Reshaping a minibinder against ribosomal protein bS6

The surface that our binder covered was a stretch of beta sheet, with neighbouring loops and a helix, on the small ribosomal subunit protein bS6 from Actinomycetota. It offered aromatic and aliphatic side chains, interspersed with charged ones. Every structure and outcome I describe is a prediction from a structural model, plausible but never measured.

Here is the target sequence: MTRAYELMVIIDGDVDDPKAQAWQKNVTDGVEAAGGSIHGKIDWWGKRQFAYPINKKPAGYYLVAELVASPGALDELERTLRLADDVVRHKLIRLPDAEAERRGMAVETA

And here is the starting binder, a helical design of 71 residues: NGNLPVTSAQIDEIYRQLRELDFPILEAEGKSEADREKARSDARAFVKEQTDKYGAIKDALEEYFENFLSN

Predicted starting complex, target first:
């Protein structure tokens, strides 16, 4: 069985643009290594100015990925994101079934 | 009111705006408990406004939001 998720990642704004953009491939590779798949394309928001500094940084890069994976399969990716110096924050949110369906995300039921 | 029609594009925008409200929450993590609660309360008010208007998305948006705040 698989489930639909939304992954948000904020990358330190002091990281240069090419290194920050490479996180899109790092996330894609991590999802595929877990046996999952990215739905559509990663939504790259680019560099965003914060209203108040986060970890003393005035800005960060923001990406959103919609993905499908088996429960627990993303643990290694989450560990990578938690430990990466470039990553300020990540959130992995399971999408409610009705919202995943609205987004056209195909999941395998048990 | 409460049963207003809503398009998929409007729903996409609601989720986008909610994701942006994570920034004030994250920004408040180094501040007082009052500041942290204020940021969360603002996000709750946004969600309540949307669910009061658009009954069709209430259950899903509320479930998403609970997970949003837990992470």
């Amino acid at each position: 069985m698989t489930r639909a998720y939304e992954l948000m990642v904020i990358i330190d704004g002091d990281v240069d643009d090419p290194k920050a953009q490479a996180w899109q491939k790092n996330v894609t590779d991590g999802v595929e290594a877990a046996g999952g798949s990215i739905h559509g394309k990663i939504d790259w928001w680019g560099k965003r100015q914060f209203a108040y500094p986060i970890n003393k940084k005035p800005a960060g890069y923001y990406l959103v990925a919609e993905l499908v994976a088996s429960p627990g399969a993303l643990d290694e990716l989450e560990r990578t994101l938690r430990l990466a110096d470039d990553v300020v924050r990540h959130k992995l949110i399971r999408l409610p079934d009705a919202e995943a369906e609205r987004r056209g995300m195909a999941v395998e039921t048990a | 009111n409460g049963n207003l029609p809503v398009t998929s594009a409007q729903i996409d925008e609601i989720y986008r705006q909610l994701r942006e409200l994570d920034f004030p929450i994250l920004e408040a993590e180094g501040k007082s408990e009052a500041d942290r609660e204020k940021a969360r309360s603002d996000a709750r008010a946004f969600v309540k406004e949307q669910t009061d208007k658009y009954g069709a998305i209430k259950d899903a948006l509320e479930e998403y939001f609970e997970n949003f705040l837990s992470n």

Each round began from the best design so far. The first substitution was N67Y, in the binder's third helix, where Asn67 hydrogen-bonded to the backbone of target Arg94. With this change, predicted affinity held steady. The tyrosine lay against target Ile93 and Arg94, so packing may have made up for the lost bond. Asn67 stayed.

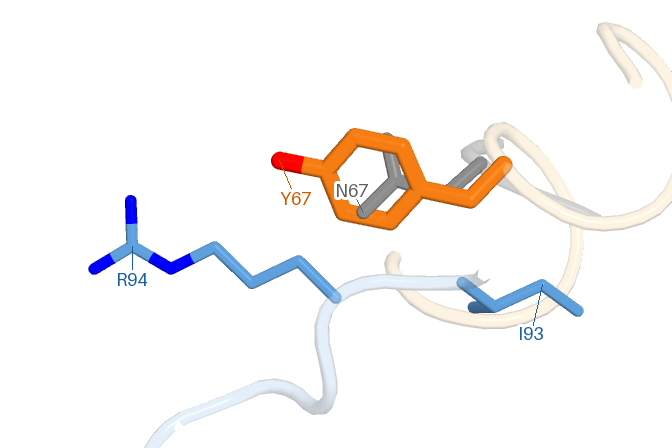
N67Y is shown beside target Ile93 and Arg94, with the old side chain gray, the new one orange and target residues blue. In every panel, a dashed line is a polar contact in that particular model; some don't hold up in repeat predictions, and the text doesn't count them.

Round two moved to the first helix with D12Q. Binder Asp12 had formed a salt bridge with target Arg102. For this variant, predicted binding deteriorated sharply, and the binder could no longer be placed with confidence. Glutamine can hydrogen-bond but has no charge, which suggests that the charge pair helped anchor the helix. The substitution was dropped.

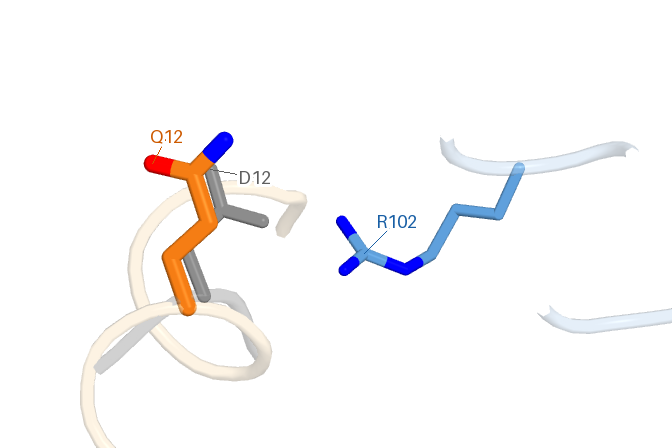
D12Q is laid onto the earlier design's pose, next to target Arg102.

Round three tried P24V, at a first-helix proline that had no lasting contact with the target. The affinity prediction came back lower. Valine found no steady partner either, so the contacts did not explain the loss. The starting design remained the best so far.

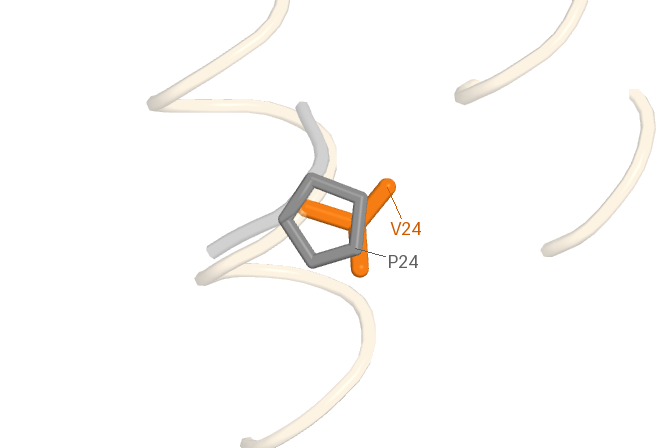
P24V is shown with no target residue near enough to draw.

Round four brought R19I, also in the first helix. Binder Arg19 lay against target Glu6, Met8 and Val64, forming a salt bridge with Glu6 but sitting near the target's positive Arg103. The variant showed better predicted binding. Isoleucine settled against target Trp45, Tyr62 and Val64, although binder Glu27 lost its hold on target Ala51 and Ile54. In this design, nonpolar packing and relief from repulsion may have outweighed the salt bridge. R19I was carried forward.

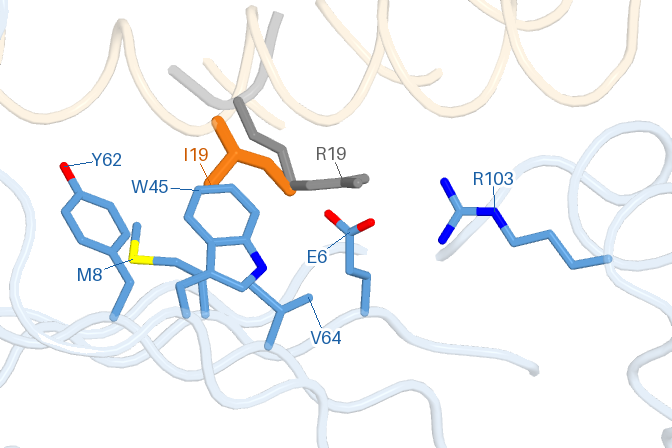
R19I is shown among target Glu6, Met8, Trp45, Tyr62, Val64 and Arg103.

Round five paired D22M with P24I. By now binder Asp22 touched target Met8 and formed salt bridges with Arg89 and Lys91, while binder Pro24 still had no steady partner. With this pair, predicted affinity rose greatly. Met22 rested on target Met8, and Ile24 reached Ala51 and Tyr52 in a target loop. Between them, binder Phe23 left target Phe50 and gained Met8, Trp45 and Val64, while binder Phe68 lost a backbone hydrogen bond to target Lys91. A broader hydrophobic face was the likely benefit, though I cannot credit either substitution alone. Both joined R19I in the best design so far.

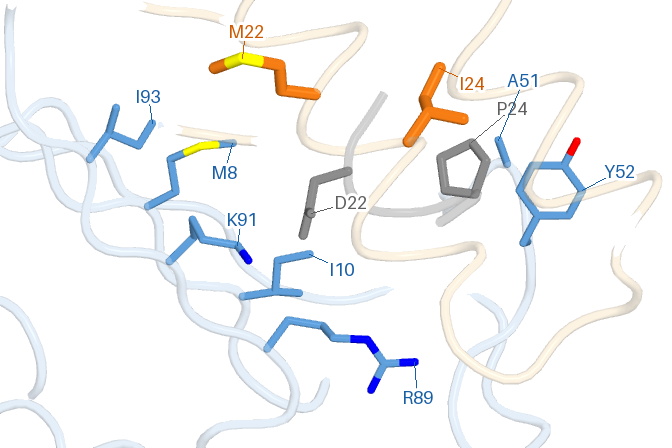
D22M and P24I are shown with target residues including Met8, Ala51, Tyr52, Arg89 and Lys91.

Round six tried I11R, where the first helix's Ile11 leaned on target Arg102. For this variant, predicted binding persisted about unchanged. Arginine still lay against Arg102 despite their like charges, perhaps because long, flexible side chains can touch while holding their tips apart. Ile11 stayed.

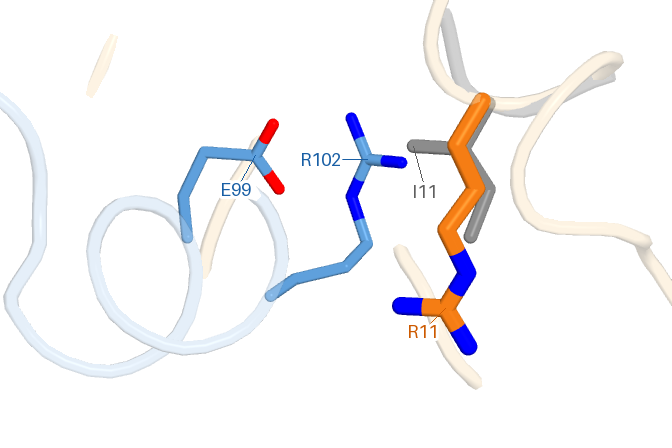
I11R is shown near target Glu99 and Arg102.

Round seven combined N67E and N71W at the binder's tail. Asn67 hydrogen-bonded to the backbone of target Arg94, and Asn71 to target Lys91 and the backbone of Leu92. The affinity prediction came back level. Glu67 only grazed target Ile93 and Arg94, and Trp71 hardly reached Lys91, but binder Phe68 regained its backbone bond to Lys91, possibly compensating. Neither substitution was kept.

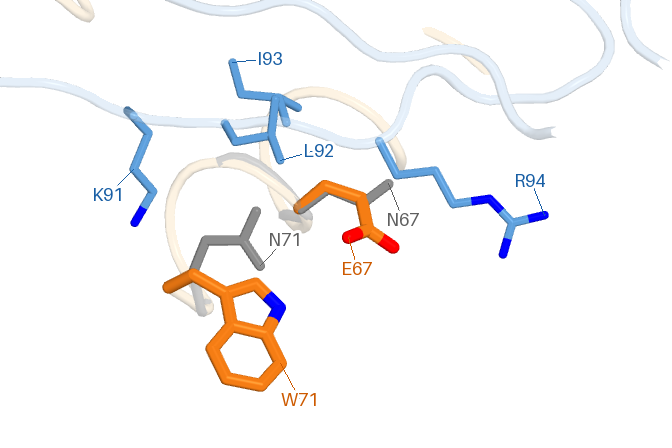
N67E and N71W are shown along target Lys91, Leu92, Ile93 and Arg94.

Round eight made E27L and D35A. Binder Glu27, in the first helix, touched target Phe50 and Ile54 and hydrogen-bonded to Tyr62 and the Ala51 backbone. Asp35, in the second helix, touched target Tyr52. The variant showed about the same predicted binding. Leu27 met target Ile10, Phe50 and Lys57, while Ala35 had no regular partner. Binder Ile24 shifted from target Ala51 to Phe50, binder Leu26 gained target Ile10, and binder Lys31 lost its bond to target Pro53. New packing may have balanced the lost hydrogen bonds. The pair was set aside.

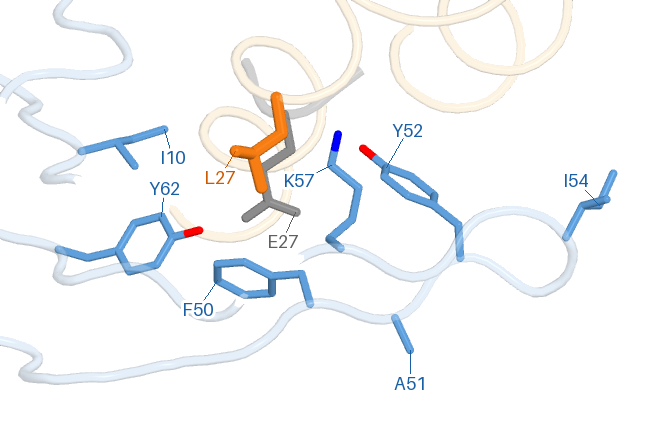
E27L is shown with target residues including Ile10, Phe50, Ala51, Ile54, Lys57 and Tyr62.

Round nine changed only Asp35, that neighbour of target Tyr52, through D35T. Modelled affinity held steady. Threonine kept the contact, which apparently needed no negative charge, and binder Asn71 picked up packing against target Lys91. Asp35 remained.

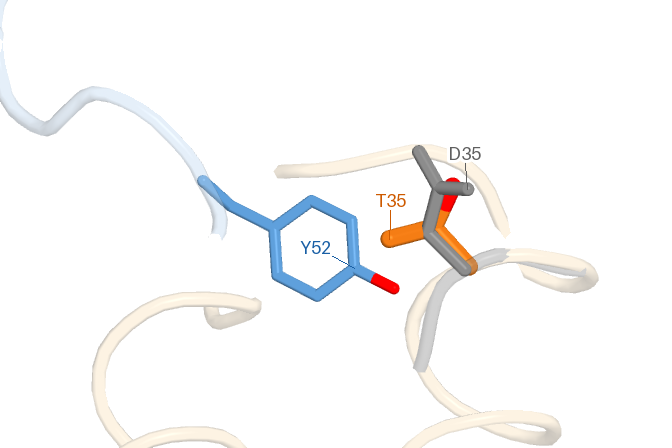
D35T is shown beside target Tyr52.

Round ten put S8L and E20Q into the first helix. The backbone of Ser8 hydrogen-bonded to target Arg102, and Glu20 lay on target Trp45 while pairing with Arg48. For this variant, binding was expected to stay much the same. Leu8 kept the backbone bond and added packing on Arg102, while Gln20 kept Trp45 but lost the salt bridge. Either both changes mattered little or they cancelled. Neither was adopted.

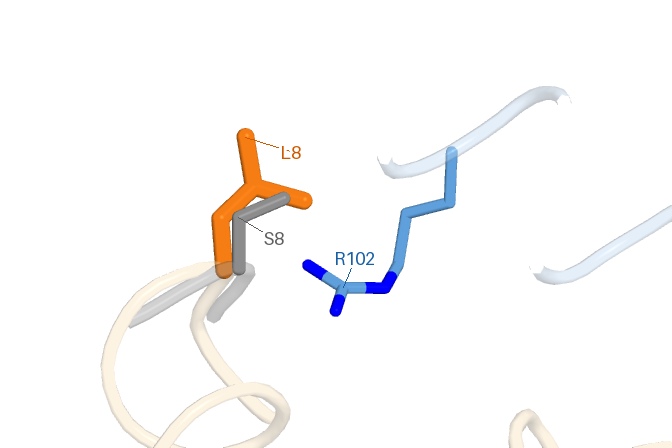
S8L is shown beside target Arg102.

Round eleven was F23G. Binder Phe23 sat among target Met8, Ile10, Trp45, Tyr62 and Val64. The affinity prediction came back essentially flat. Glycine made a backbone hydrogen bond to target Tyr62, and binder Ile19 and Leu26 gained target Met8 and Ile10 respectively, although binder Phe68 lost Met8. Neighbours may have partly covered for the ring, but the contacts did not fully explain this tolerance. Phe23 stayed.

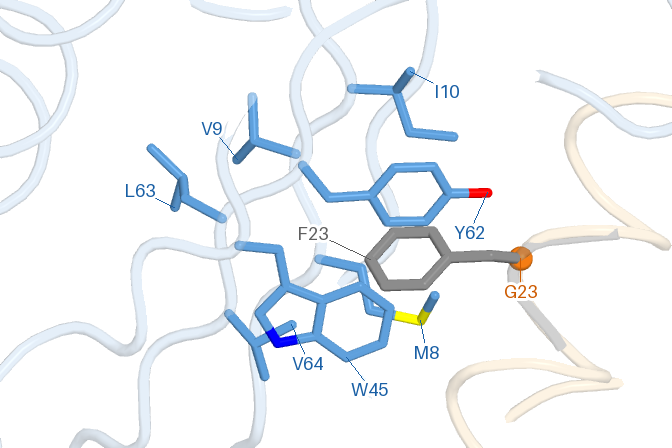
F23G is shown with target residues including Met8, Ile10, Trp45, Tyr62 and Val64.

Round twelve combined I19K and E20D. Binder Ile19 now touched target Trp45 and Val64, and binder Glu20 still engaged Trp45 and Arg48. The variant showed roughly unchanged predicted binding. Lys19 kept that packing, added target Met8 and formed a salt bridge with Glu6, at the price of approaching Arg103. Asp20 preserved the glutamate's contacts. Lysine's hydrocarbon stem plausibly stood in for isoleucine. The pair was not retained.

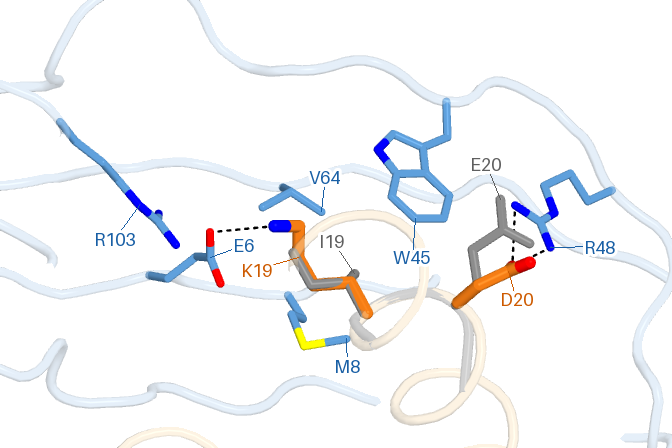
I19K and E20D are shown with target Glu6, Met8, Trp45, Arg48, Val64 and Arg103.

Round thirteen introduced D35E and N71E, where binder Asp35 touched target Tyr52 and binder Asn71 bonded to target Lys91 and Leu92. With these substitutions, computed affinity held steady. Glu35 stayed on Tyr52, while Glu71 merely brushed Lys91. Binder Phe68 again recovered its backbone bond to Lys91, suggesting that the tail had alternative ways to settle. The best design so far stood.

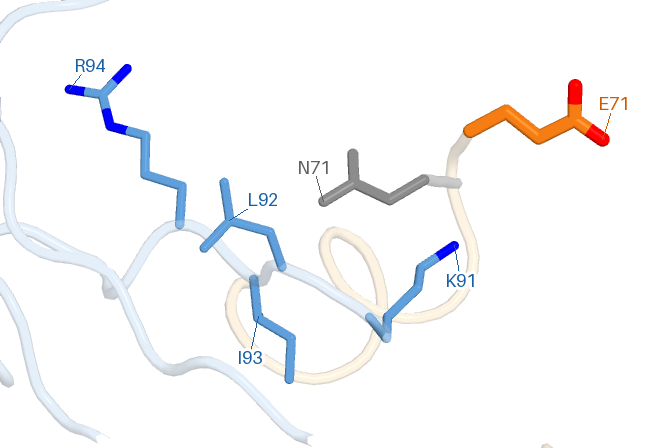
N71E is shown near target Lys91, Leu92, Ile93 and Arg94.

Round fourteen made I11R and I19R, replacing the isoleucine on target Arg102 and the one on target Trp45 and Val64. For this variant, predicted binding persisted at about the same level. Arg11 lay against Arg102 as before. Arg19 kept Trp45 and Val64 and paired with target Glu6, again near Arg103. So isoleucine's earlier advantage seemed to depend on its surroundings, perhaps because arginine now reached Trp45, which it had not at the start. Both isoleucines stayed.

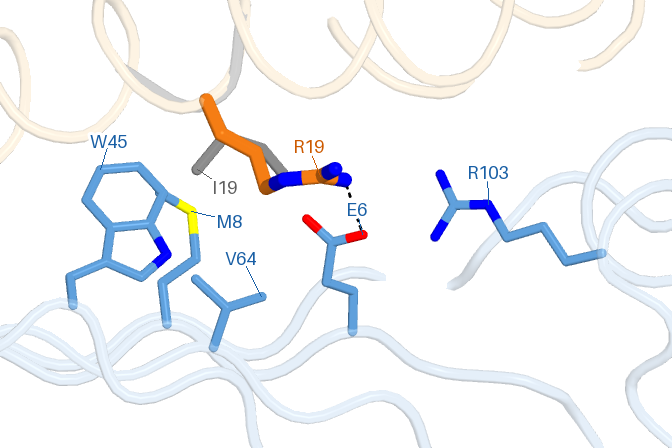
I19R is shown among target Glu6, Met8, Trp45, Val64 and Arg103.

Round fifteen paired S8D with A60D. Binder Ser8 had its backbone bond to target Arg102, and Ala60, in the third helix, rested on target Pro96. The affinity prediction scarcely moved. Asp8 added a salt bridge to Arg102, whereas Asp60 gave up Pro96 and sat near the target's negative Glu99. A gain may have offset a loss, and neither substitution went forward.

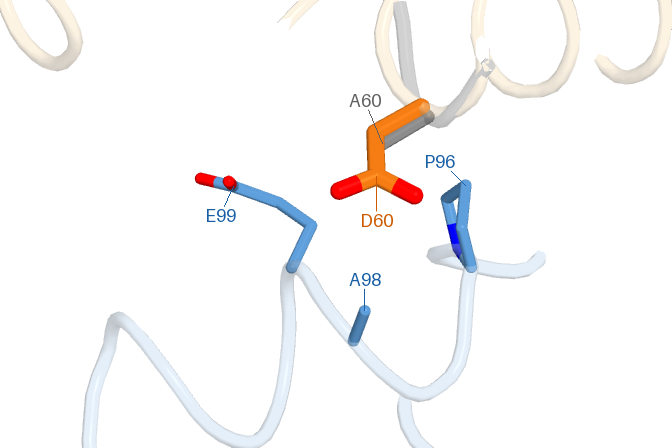
A60D is shown near target Pro96, Ala98 and Glu99.

Round sixteen tried L26W in the first helix. Leu26 nestled against target Met8, Arg89 and Lys91, with a backbone hydrogen bond to Arg89. The variant showed poorer predicted binding. Tryptophan kept those contacts and added target Ile10 and His90. Binder Ile19 gained Met8, and binder Phe68 and Ser70 gained backbone bonds to Lys91. However, binder Glu29 lost its packing and backbone bond with Arg89, and Phe68 no longer packed against Lys91. The bulky ring may have displaced useful neighbours. Leu26 stayed.

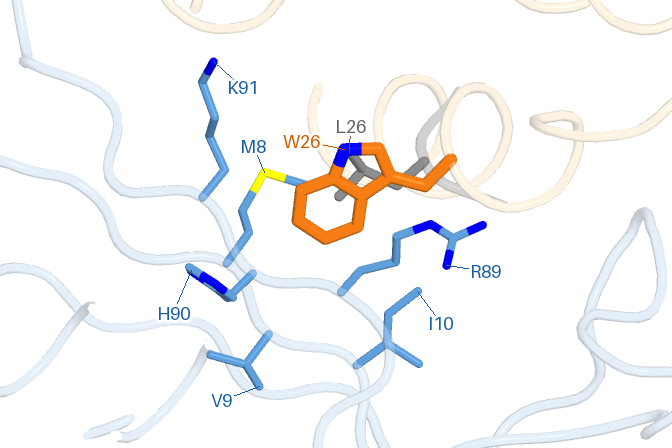
L26W is shown with target Met8, Val9, Ile10, Arg89, His90 and Lys91.

The best design overall was therefore the one from round five, carrying R19I, D22M and P24I. It had a confidently modelled interface and was predicted to bind far better than the start.

Here is its sequence: NGNLPVTSAQIDEIYRQLIELMFIILEAEGKSEADREKARSDARAFVKEQTDKYGAIKDALEEYFENFLSN

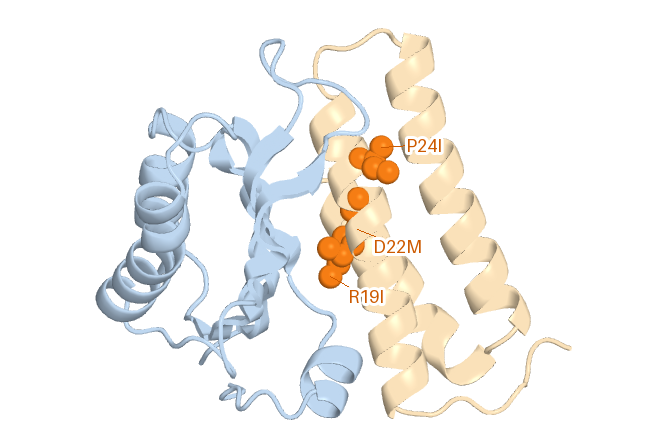
The whole final complex is shown with the target pale blue, the binder pale orange and side chains that differ from the start as orange spheres.

So what does this target want? The predictions favored a negative charge at binder position 12, facing target Arg102, and a hydrophobic run along the first helix. That meant Ile19 on target Trp45 and Val64, Met22 on target Met8 together with Ile24 on target Ala51 and Tyr52, and a moderately sized Leu26 beside target Arg89 and Lys91. Once Met22 and Ile24 were present, variants with long, positive side chains at 19 were tolerated too. In the third helix, aromatic Tyr64 and Phe68 covered the area around target Ile93, though neither was varied.

The predictions were forgiving of the changes tried at binder positions 8, 11, 20, 27, 35, 60, 67 and 71, many of them made in pairs, and even of removing the Phe23 ring. They argued against neutralizing Asp12, introducing valine alone at 24, or enlarging Leu26 to tryptophan.